An antibody meets an HxlR-type helix-turn-helix protein

An aspartate at the end of a target helix sits between the heavy and light chains of the starting antibody, touched by both. It belongs to an HTH hxlR-type domain-containing protein from unclassified Candidatus Gracilibacteria. All structures and binding outcomes here are computed, not measured.

The target: MKKPIKQEITEHEKEYCPFTQLIHFLSKKWIIIIIKSISDGCKSFSTIEKNLVGVNPRILSNRLKELQEMGFVKKKIISETPLKAIYCLTKKGESLSKHIDSISSWAKENMKK

The starting antibody Fv: VH: QVQLQESGPGLVKPSETLSLTCTVSGFSVTSYNVHWVRQAPGKGLEWLGVINTSGGTNYNTPFTSRLTISVDTSKNQFSLKLSSVTAADTAVYYCARFHLFALDHWGQGTLVTVSS VL: EIVLTQSPDFQSVTPKEKVTITCRASQSVEYYLHWYQQKPDQSPKLLIKHASELQSGIPSRFSGSGSGTDFTLTINSLEAEDAATYYCQQNFGDTFTFGQGTKLEIK

Predicted starting complex, target first:
Amino acid sequence: MKKPIKQEITEHEKEYCPFTQLIHFLSKKWIIIIIKSISDGCKSFSTIEKNLVGVNPRILSNRLKELQEMGFVKKKIISETPLKAIYCLTKKGESLSKHIDSISSWAKENMKK
Amino acid sequence: QVQLQESGPGLVKPSETLSLTCTVSGFSVTSYNVHWVRQAPGKGLEWLGVINTSGGTNYNTPFTSRLTISVDTSKNQFSLKLSSVTAADTAVYYCARFHLFALDHWGQGTLVTVSS
Amino acid sequence: EIVLTQSPDFQSVTPKEKVTITCRASQSVEYYLHWYQQKPDQSPKLLIKHASELQSGIPSRFSGSGSGTDFTLTINSLEAEDAATYYCQQNFGDTFTFGQGTKLEIK
């Protein structure tokens, strides 16, 4: 790893900061839009993809896996006939979505231009 | 105070397009998903569709070819268009806000009659 | 599509009685089931979310239970103002669906 000396001195402080970790994650393309797409209920991959105009399906699949790994989304298999899966916000993901809504509302009031 | 108000023509001729507006106050149209639900006279509630905060839509299967839900952020309004209407589309139409896991605020509804 | 079937369609009830309304889903919706009340000539009003979570401002005589496919709305000691039509609704699948409704009237 080519890293600044100051990162070693801080003893990986950035690795353990929950806020910094979350902000980095939320800044990844599609993450916030995916959360909002599922915010009113579970959705299939194709329904999410339709709402994310221009998204690469491989990128969408990776973002959904990352959301699951972070504990914000869960995948459920719901069909016996053709295999069908849906993606739902977890309780933790629903809580995050509420905070995102609050920040979005604040930004609308305070960050015009 | 959160309010939603539906408006539009009360009468629509068969085969024409039903066009409704949902004017909201107390929240920004870009901050909450808004759903459309209708109720034929004396009947139950039927979900039509939703527009999310990114402008994406999802429609109930019977309506996918006829329904358009949109938002105009400059007017703080949502719109619904239903094409090729028949008498079966006569109903009270509601817009409703999704917040905190459910549809927490509903408009008063507007009756649209399709005369045949 | 996930079909929600309510029972009964109609019930005539006496004040102070316990009332039970059921909602059965055609496939599991886990806890993604909600209840709404619609009084005559009014818009629907949210009562219960996530099967059993009482909405703020709703009287405690209302309660919900169940998970998966079988859900129950209970009104413990019915009041005259509870005469209304009740709907269950799911958001587990791609689309929202409502039950057909249960109408309660006061005897």

Numbering runs sequentially along each chain. Antibody residues are marked heavy or light, and each step is compared with the parent, the best design so far.

Is heavy Gly56→Asn/light Asn91→Tyr deleterious to binding? The glycine grazes target Asn51, while light Asn91 rests on target Gly41 and hydrogen-bonds to the backbone of Asp40 and Cys42. Yes, it is predicted to be severely deleterious. No reliable pose emerges. Tyrosine may crowd the target backbone, but either mutation could be responsible.

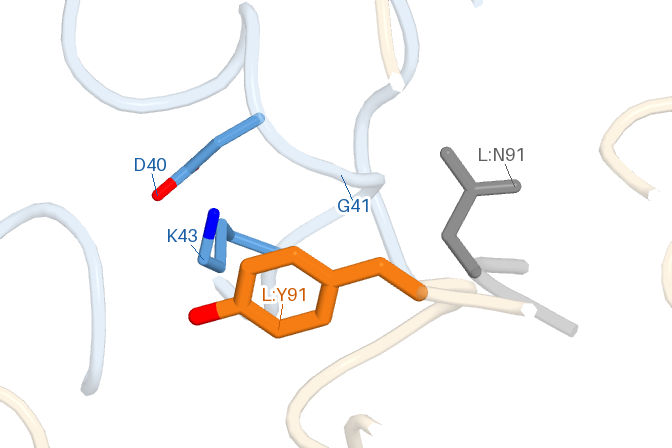
Light Asn91→Tyr beside target Asp40, Gly41 and Lys43, with the old side chain gray, the new one orange and target residues blue. Only one of the repeated predictions is pictured each time, with dashes for its possible hydrogen bonds; only those that persist from model to model count as bonds in the text.

Is heavy Ala102→Ser, at a CDR-H3 position with no steady target contact, better, worse or the same as the parent? About the same, by prediction. Serine makes no lasting contact either, which probably explains the indifference, and alanine stays.

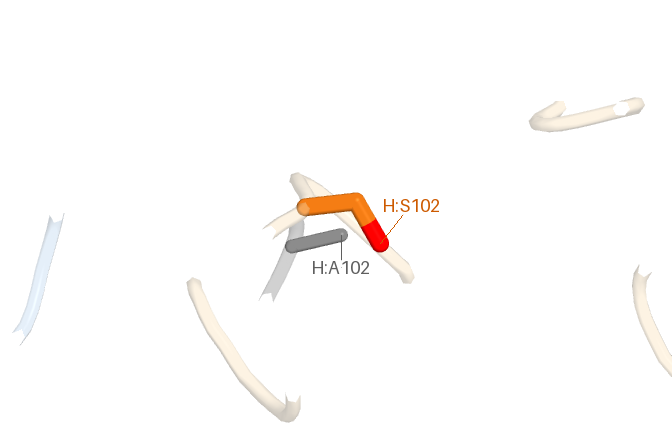
Heavy Ala102→Ser, with no target residue near enough to draw.

Does heavy Asn33→Leu damage the interface? This CDR-H1 asparagine hydrogen-bonds to target Ser39 and Asp40. Yes, modelled binding suffers badly. The antibody can no longer be placed with confidence, plausibly because leucine, though similar in size, offers those polar residues no hydrogen-bonding group.

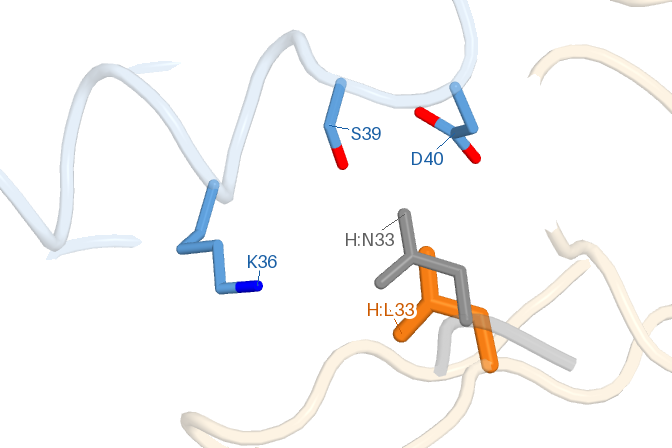
Heavy Asn33→Leu beside target Lys36, Ser39 and Asp40.

How does light Asn91→Thr change binding, given the asparagine's contacts along target Asp40, Gly41 and Cys42? It sharply erodes predicted binding. The pose becomes uncertain. Threonine is still polar, so the position seems to need asparagine's particular reach and shape, which tyrosine also lacks.

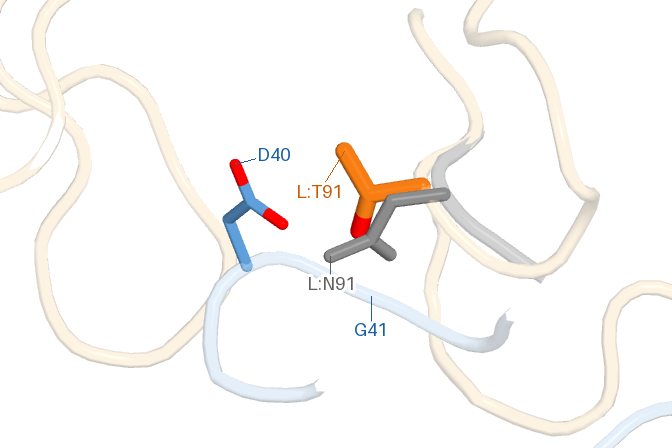
Light Asn91→Thr laid onto the parent's pose, near target Asp40 and Gly41.

Does heavy Ser54→Val, replacing a CDR-H2 serine that only brushes target Ile33, disrupt association? No, association is predicted to improve, and this variant becomes the parent. Valine lies against target Lys36, although light Glu30 loses its salt bridge to target Lys74. The hydrocarbon stem of a lysine can be a good partner for a small nonpolar group, which may explain the gain.

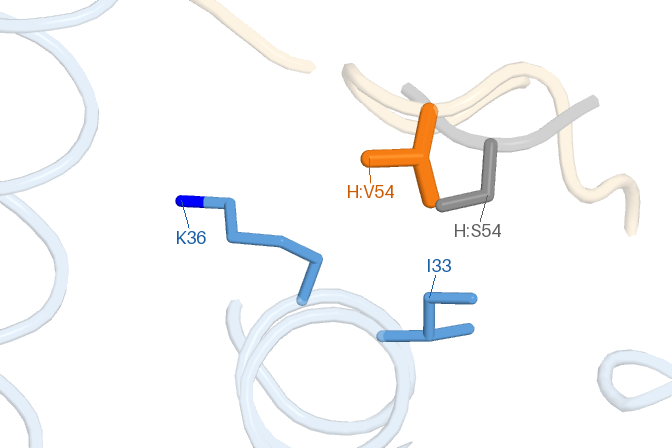
Heavy Ser54→Val beside target Ile33 and Lys36.

What is the consequence of heavy His35→Lys, where the histidine touches and hydrogen-bonds to target Asp40? Greatly reduced binding is predicted, and no dependable pose remains. Lysine near aspartate sounds attractive, but a long, flexible side chain may fit poorly where a flat ring sat, and burying a charge is costly.

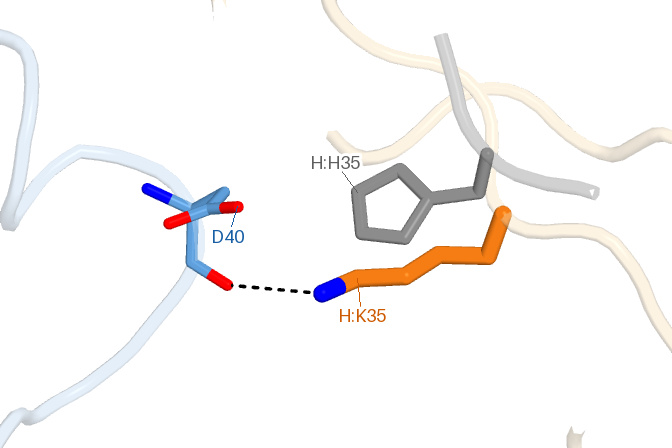
Heavy His35→Lys beside target Asp40.

Is light Gly93→Leu deleterious? This CDR-L3 glycine makes only glancing contact with target Cys42. No, it is predicted to be advantageous, and it is carried forward. Leucine settles against target Ile86, a likely hydrophobic gain. Elsewhere, heavy His99 and Leu100 pick up target Asp101, while heavy His35 lets go of target Asp40 and heavy Thr57 loses its backbone bond to target Asn51. The benefit may therefore not be wholly local.

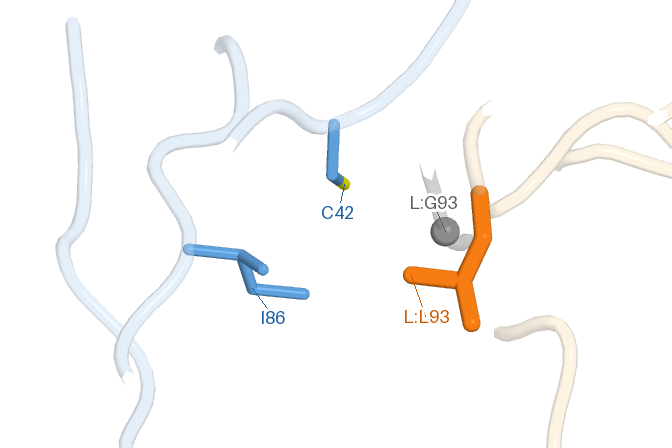
Light Gly93→Leu beside target Cys42 and Ile86.

Is heavy Phe101→Tyr/light Glu30→Ile better, worse or the same? The phenylalanine lies against target Ser39, Glu94 and Lys98, and the glutamate forms a salt bridge with target Lys76. Far worse, by prediction, with no trustworthy pose. Losing the charge pair is a plausible cause, though this step cannot separate it from the added hydroxyl.

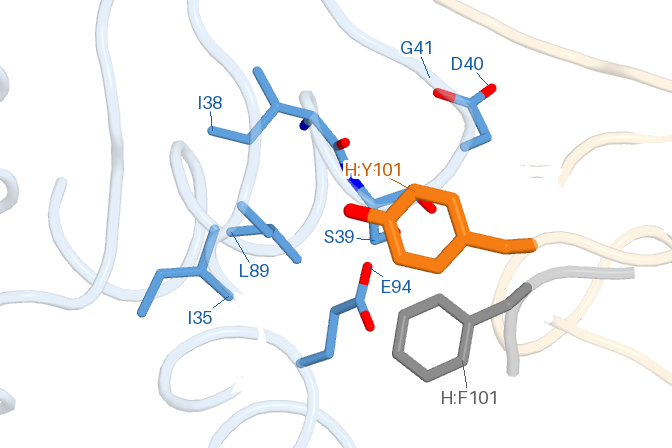
Heavy Phe101→Tyr laid onto the parent's pose, near target Ser39, Asp40, Leu89 and Glu94.

Does heavy Asn52→Ala/heavy Phe101→Tyr damage the interface? The asparagine just reaches target Asn51, and the phenylalanine meets target Ser39, Glu94 and Lys98. Yes, binding is expected to suffer greatly. There is no convincing pose to inspect. The asparagine may matter more than its faint contact suggests, perhaps by shaping CDR-H2, but tyrosine could also contribute.

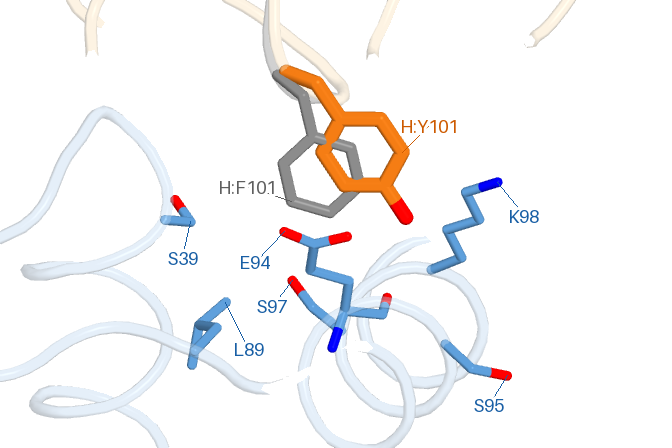
Heavy Phe101→Tyr laid onto the parent's pose, near target Ser39, Glu94 and Lys98.

How does heavy Val54→Ser/heavy Gly56→Ser change binding? In this parent the valine only skims target Asn51, and the glycine has no steady partner. The pair boosts predicted binding and is kept, undoing the earlier valine mutation. Both serines hydrogen-bond to target Asn51, and heavy Ser56 also leans on target Lys50. Nearby, heavy Asn52 closes onto target Asn51 and heavy Thr57 gains a backbone bond to target Lys50, though heavy Asn33 loses its hydrogen bond to target Asp40. Small hydroxyl groups appear to suit this polar patch together, so the preferred residue at heavy position 54 probably depends on its surroundings.

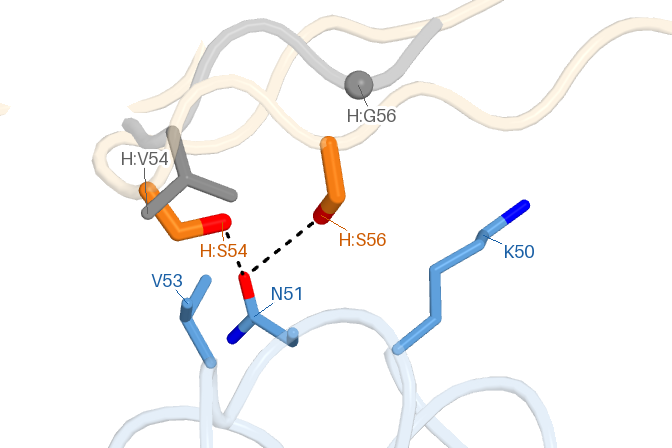
Heavy Val54→Ser/heavy Gly56→Ser beside target Lys50, Asn51 and Val53.

Does heavy Phe98→Val, removing a CDR-H3 ring that rests on target Asp40, disrupt association? Yes, modelled association weakens. Valine still touches that aspartate, and heavy Ser31 gains a backbone bond to target Lys36, so the contacts alone do not explain the loss. The larger ring may simply fill the space better.

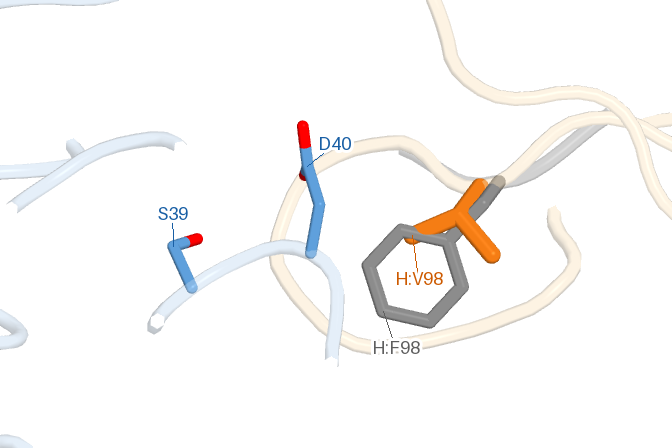
Heavy Phe98→Val beside target Ser39 and Asp40.

What follows from light Phe92→Val? This CDR-L3 ring covers target Lys76, Ile78 and Ile86, and the residue also makes a backbone hydrogen bond to target Lys43. Predicted binding is greatly reduced. The backbone bond survives but the packing vanishes, and a restored salt bridge from light Glu30 to target Lys74 does not compensate. Valine is probably too short to reach this largely hydrophobic strand surface.

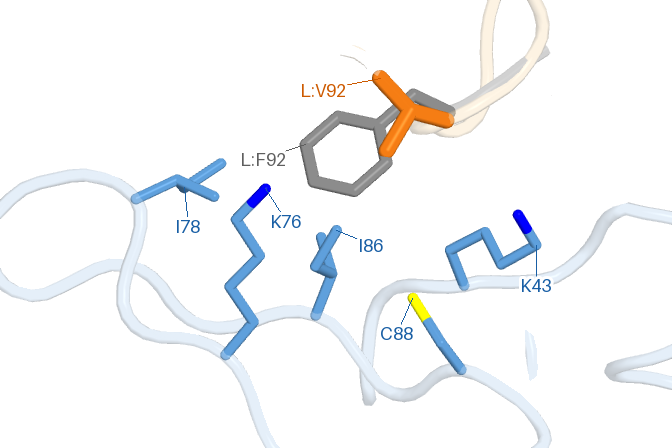
Light Phe92→Val beside target Lys43, Lys76, Ile78 and Ile86.

Is heavy Phe98→Val/heavy Phe101→Tyr deleterious? The first ring contacts target Asp40, and the second target Ser39, Glu94 and Lys98. Yes, strongly so in the prediction. The pose shifts, with tyrosine hydrogen-bonding to the backbone of target Ile38 and Leu89, and heavy Asn33 and His35 bonding to target Asp40 again. Meanwhile heavy Ser54 loses target Asn51 and heavy Ser56 loses target Lys50. New hydrogen bonds apparently need not repay what a shift costs elsewhere.

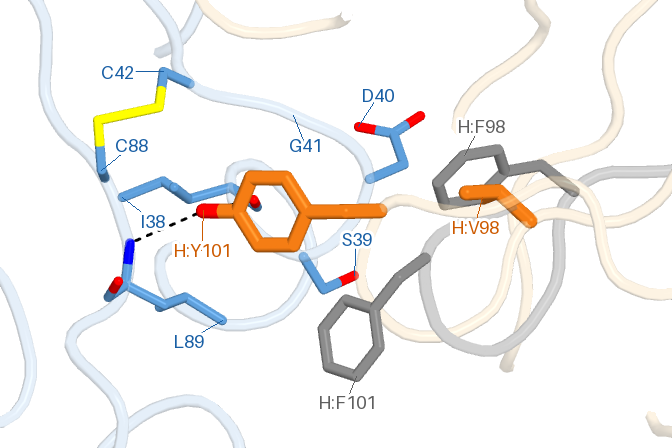
Heavy Phe98→Val/heavy Phe101→Tyr beside target Ile38, Ser39, Asp40 and Leu89.

Is light Glu30→Ile alone better, worse or the same, given that this CDR-L1 glutamate pairs with target Lys76? The computed result is far worse, with no well-defined pose. Isoleucine cannot balance the lysine's charge, which suggests that the salt bridge matters and that its loss could account for the earlier result with this mutation.

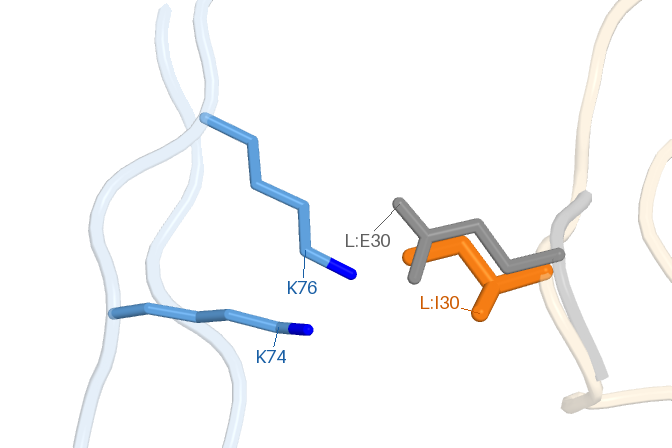
Light Glu30→Ile laid onto the parent's pose, near target Lys74 and Lys76.

Does heavy Asn52→Ile damage the interface, now that the asparagine sits against target Asn51? Yes, predicted binding suffers severely. Isoleucine keeps that contact and light Glu30 regains target Lys74, so the contacts offer no clear explanation. A branched, nonpolar side chain may disturb this polar loop.

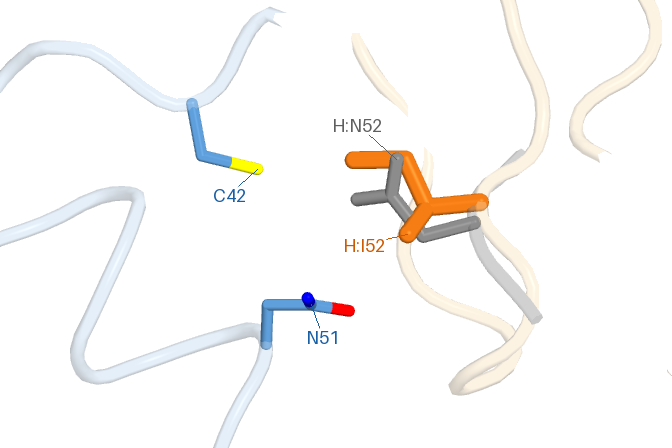
Heavy Asn52→Ile beside target Cys42 and Asn51.

How does heavy Phe101→Tyr/heavy Ala102→Gly change binding? The ring meets target Ser39, Glu94 and Lys98, while the alanine has no stable contact. It leaves predicted binding about as is, and the parent stays. Tyrosine retains target Ser39 and Lys98, although heavy Leu100 loses that lysine and light Tyr32 loses its bond to the backbone of target Leu89. Tyrosine is thus tolerable in at least one setting, perhaps because the adjacent glycine gives it room.

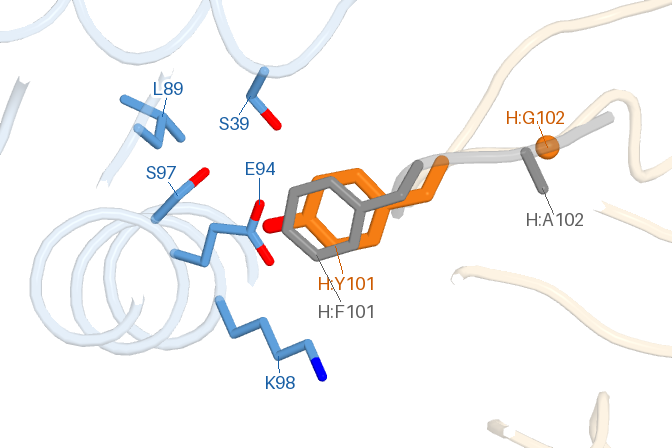
Heavy Phe101→Tyr/heavy Ala102→Gly beside target Ser39, Glu94 and Lys98.

Does heavy Phe101→Tyr/light Glu30→Ile disrupt association in the current parent? The ring still contacts target Ser39, Glu94 and Lys98, and the glutamate still pairs with target Lys76. Yes, modelled association is badly disrupted, and again no pose is credible. Since the light mutation is so damaging alone, the missing charge is the likelier cause.

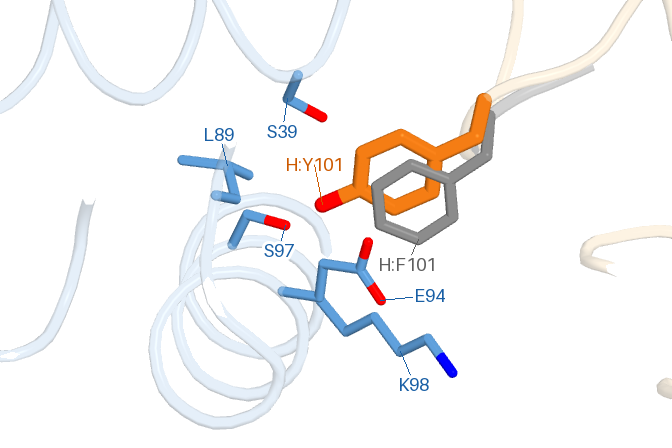
Heavy Phe101→Tyr laid onto the parent's pose, near target Ser39, Leu89, Glu94 and Lys98.

What is the consequence of light Asp94→Gln? This CDR-L3 aspartate hydrogen-bonds to the backbone of target Lys43 and Ser44, and to the side chains of target Ser44 and Thr47. Greatly reduced binding is predicted. Glutamine holds only the threonine and, despite some new contacts elsewhere, heavy Ser54 loses target Asn51 and heavy Ser56 loses target Lys50. A short carboxylate likely fits this cluster of hydrogen-bond donors better than a longer, neutral amide.

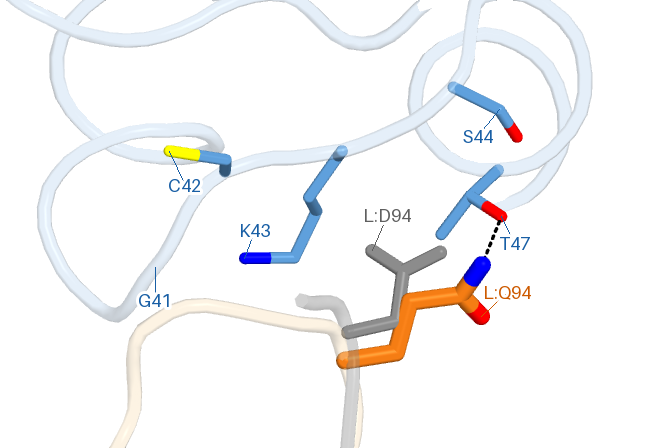
Light Asp94→Gln beside target Lys43, Ser44 and Thr47.

The best design overall carries heavy Gly56→Ser/light Gly93→Leu, with heavy position 54 back at its original serine. It is predicted to bind far better than the start, with moderate confidence in the modelled interface.

Its sequence: VH: QVQLQESGPGLVKPSETLSLTCTVSGFSVTSYNVHWVRQAPGKGLEWLGVINTSGSTNYNTPFTSRLTISVDTSKNQFSLKLSSVTAADTAVYYCARFHLFALDHWGQGTLVTVSS VL: EIVLTQSPDFQSVTPKEKVTITCRASQSVEYYLHWYQQKPDQSPKLLIKHASELQSGIPSRFSGSGSGTDFTLTINSLEAEDAATYYCQQNFLDTFTFGQGTKLEIK

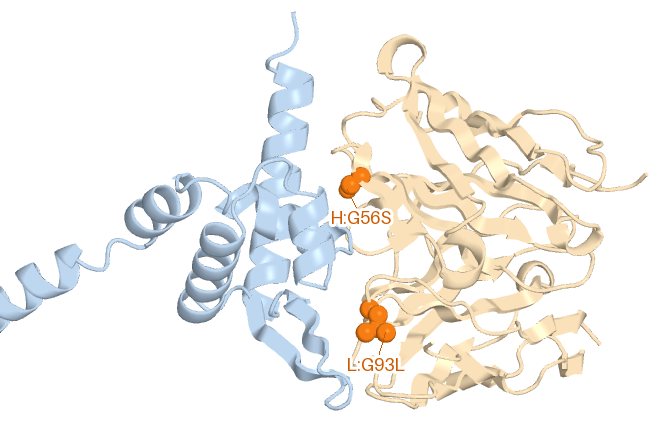
The whole final complex, with the target pale blue, the antibody pale orange and side chains that differ from the start as orange spheres.

The predictions favor a light chain that matches three neighboring kinds of target surface. Light Phe92 and Leu93 supply hydrophobic bulk around target Ile86, light Asp94 offers a compact acceptor to target Lys43, Ser44 and Thr47, and light Glu30 answers the charge of target Lys76. Light position 91 does best as asparagine among the residues tried.

On the heavy side, they favor small polar residues, Asn52, Ser54 and Ser56, facing target Lys50 and Asn51. Around target Asp40 they favor keeping heavy Asn33, His35 and aromatic Phe98, even though the histidine's direct contact is gone in the final model. Heavy Phe101 provides a ring against target Ser39, Glu94 and Lys98, and no combination containing tyrosine there improves on it. The changes to avoid, by these predictions, are shrinking the contacting rings, lengthening closely fitted polar side chains, and replacing the interface's asparagines or its lysine-paired glutamate with hydrophobic residues.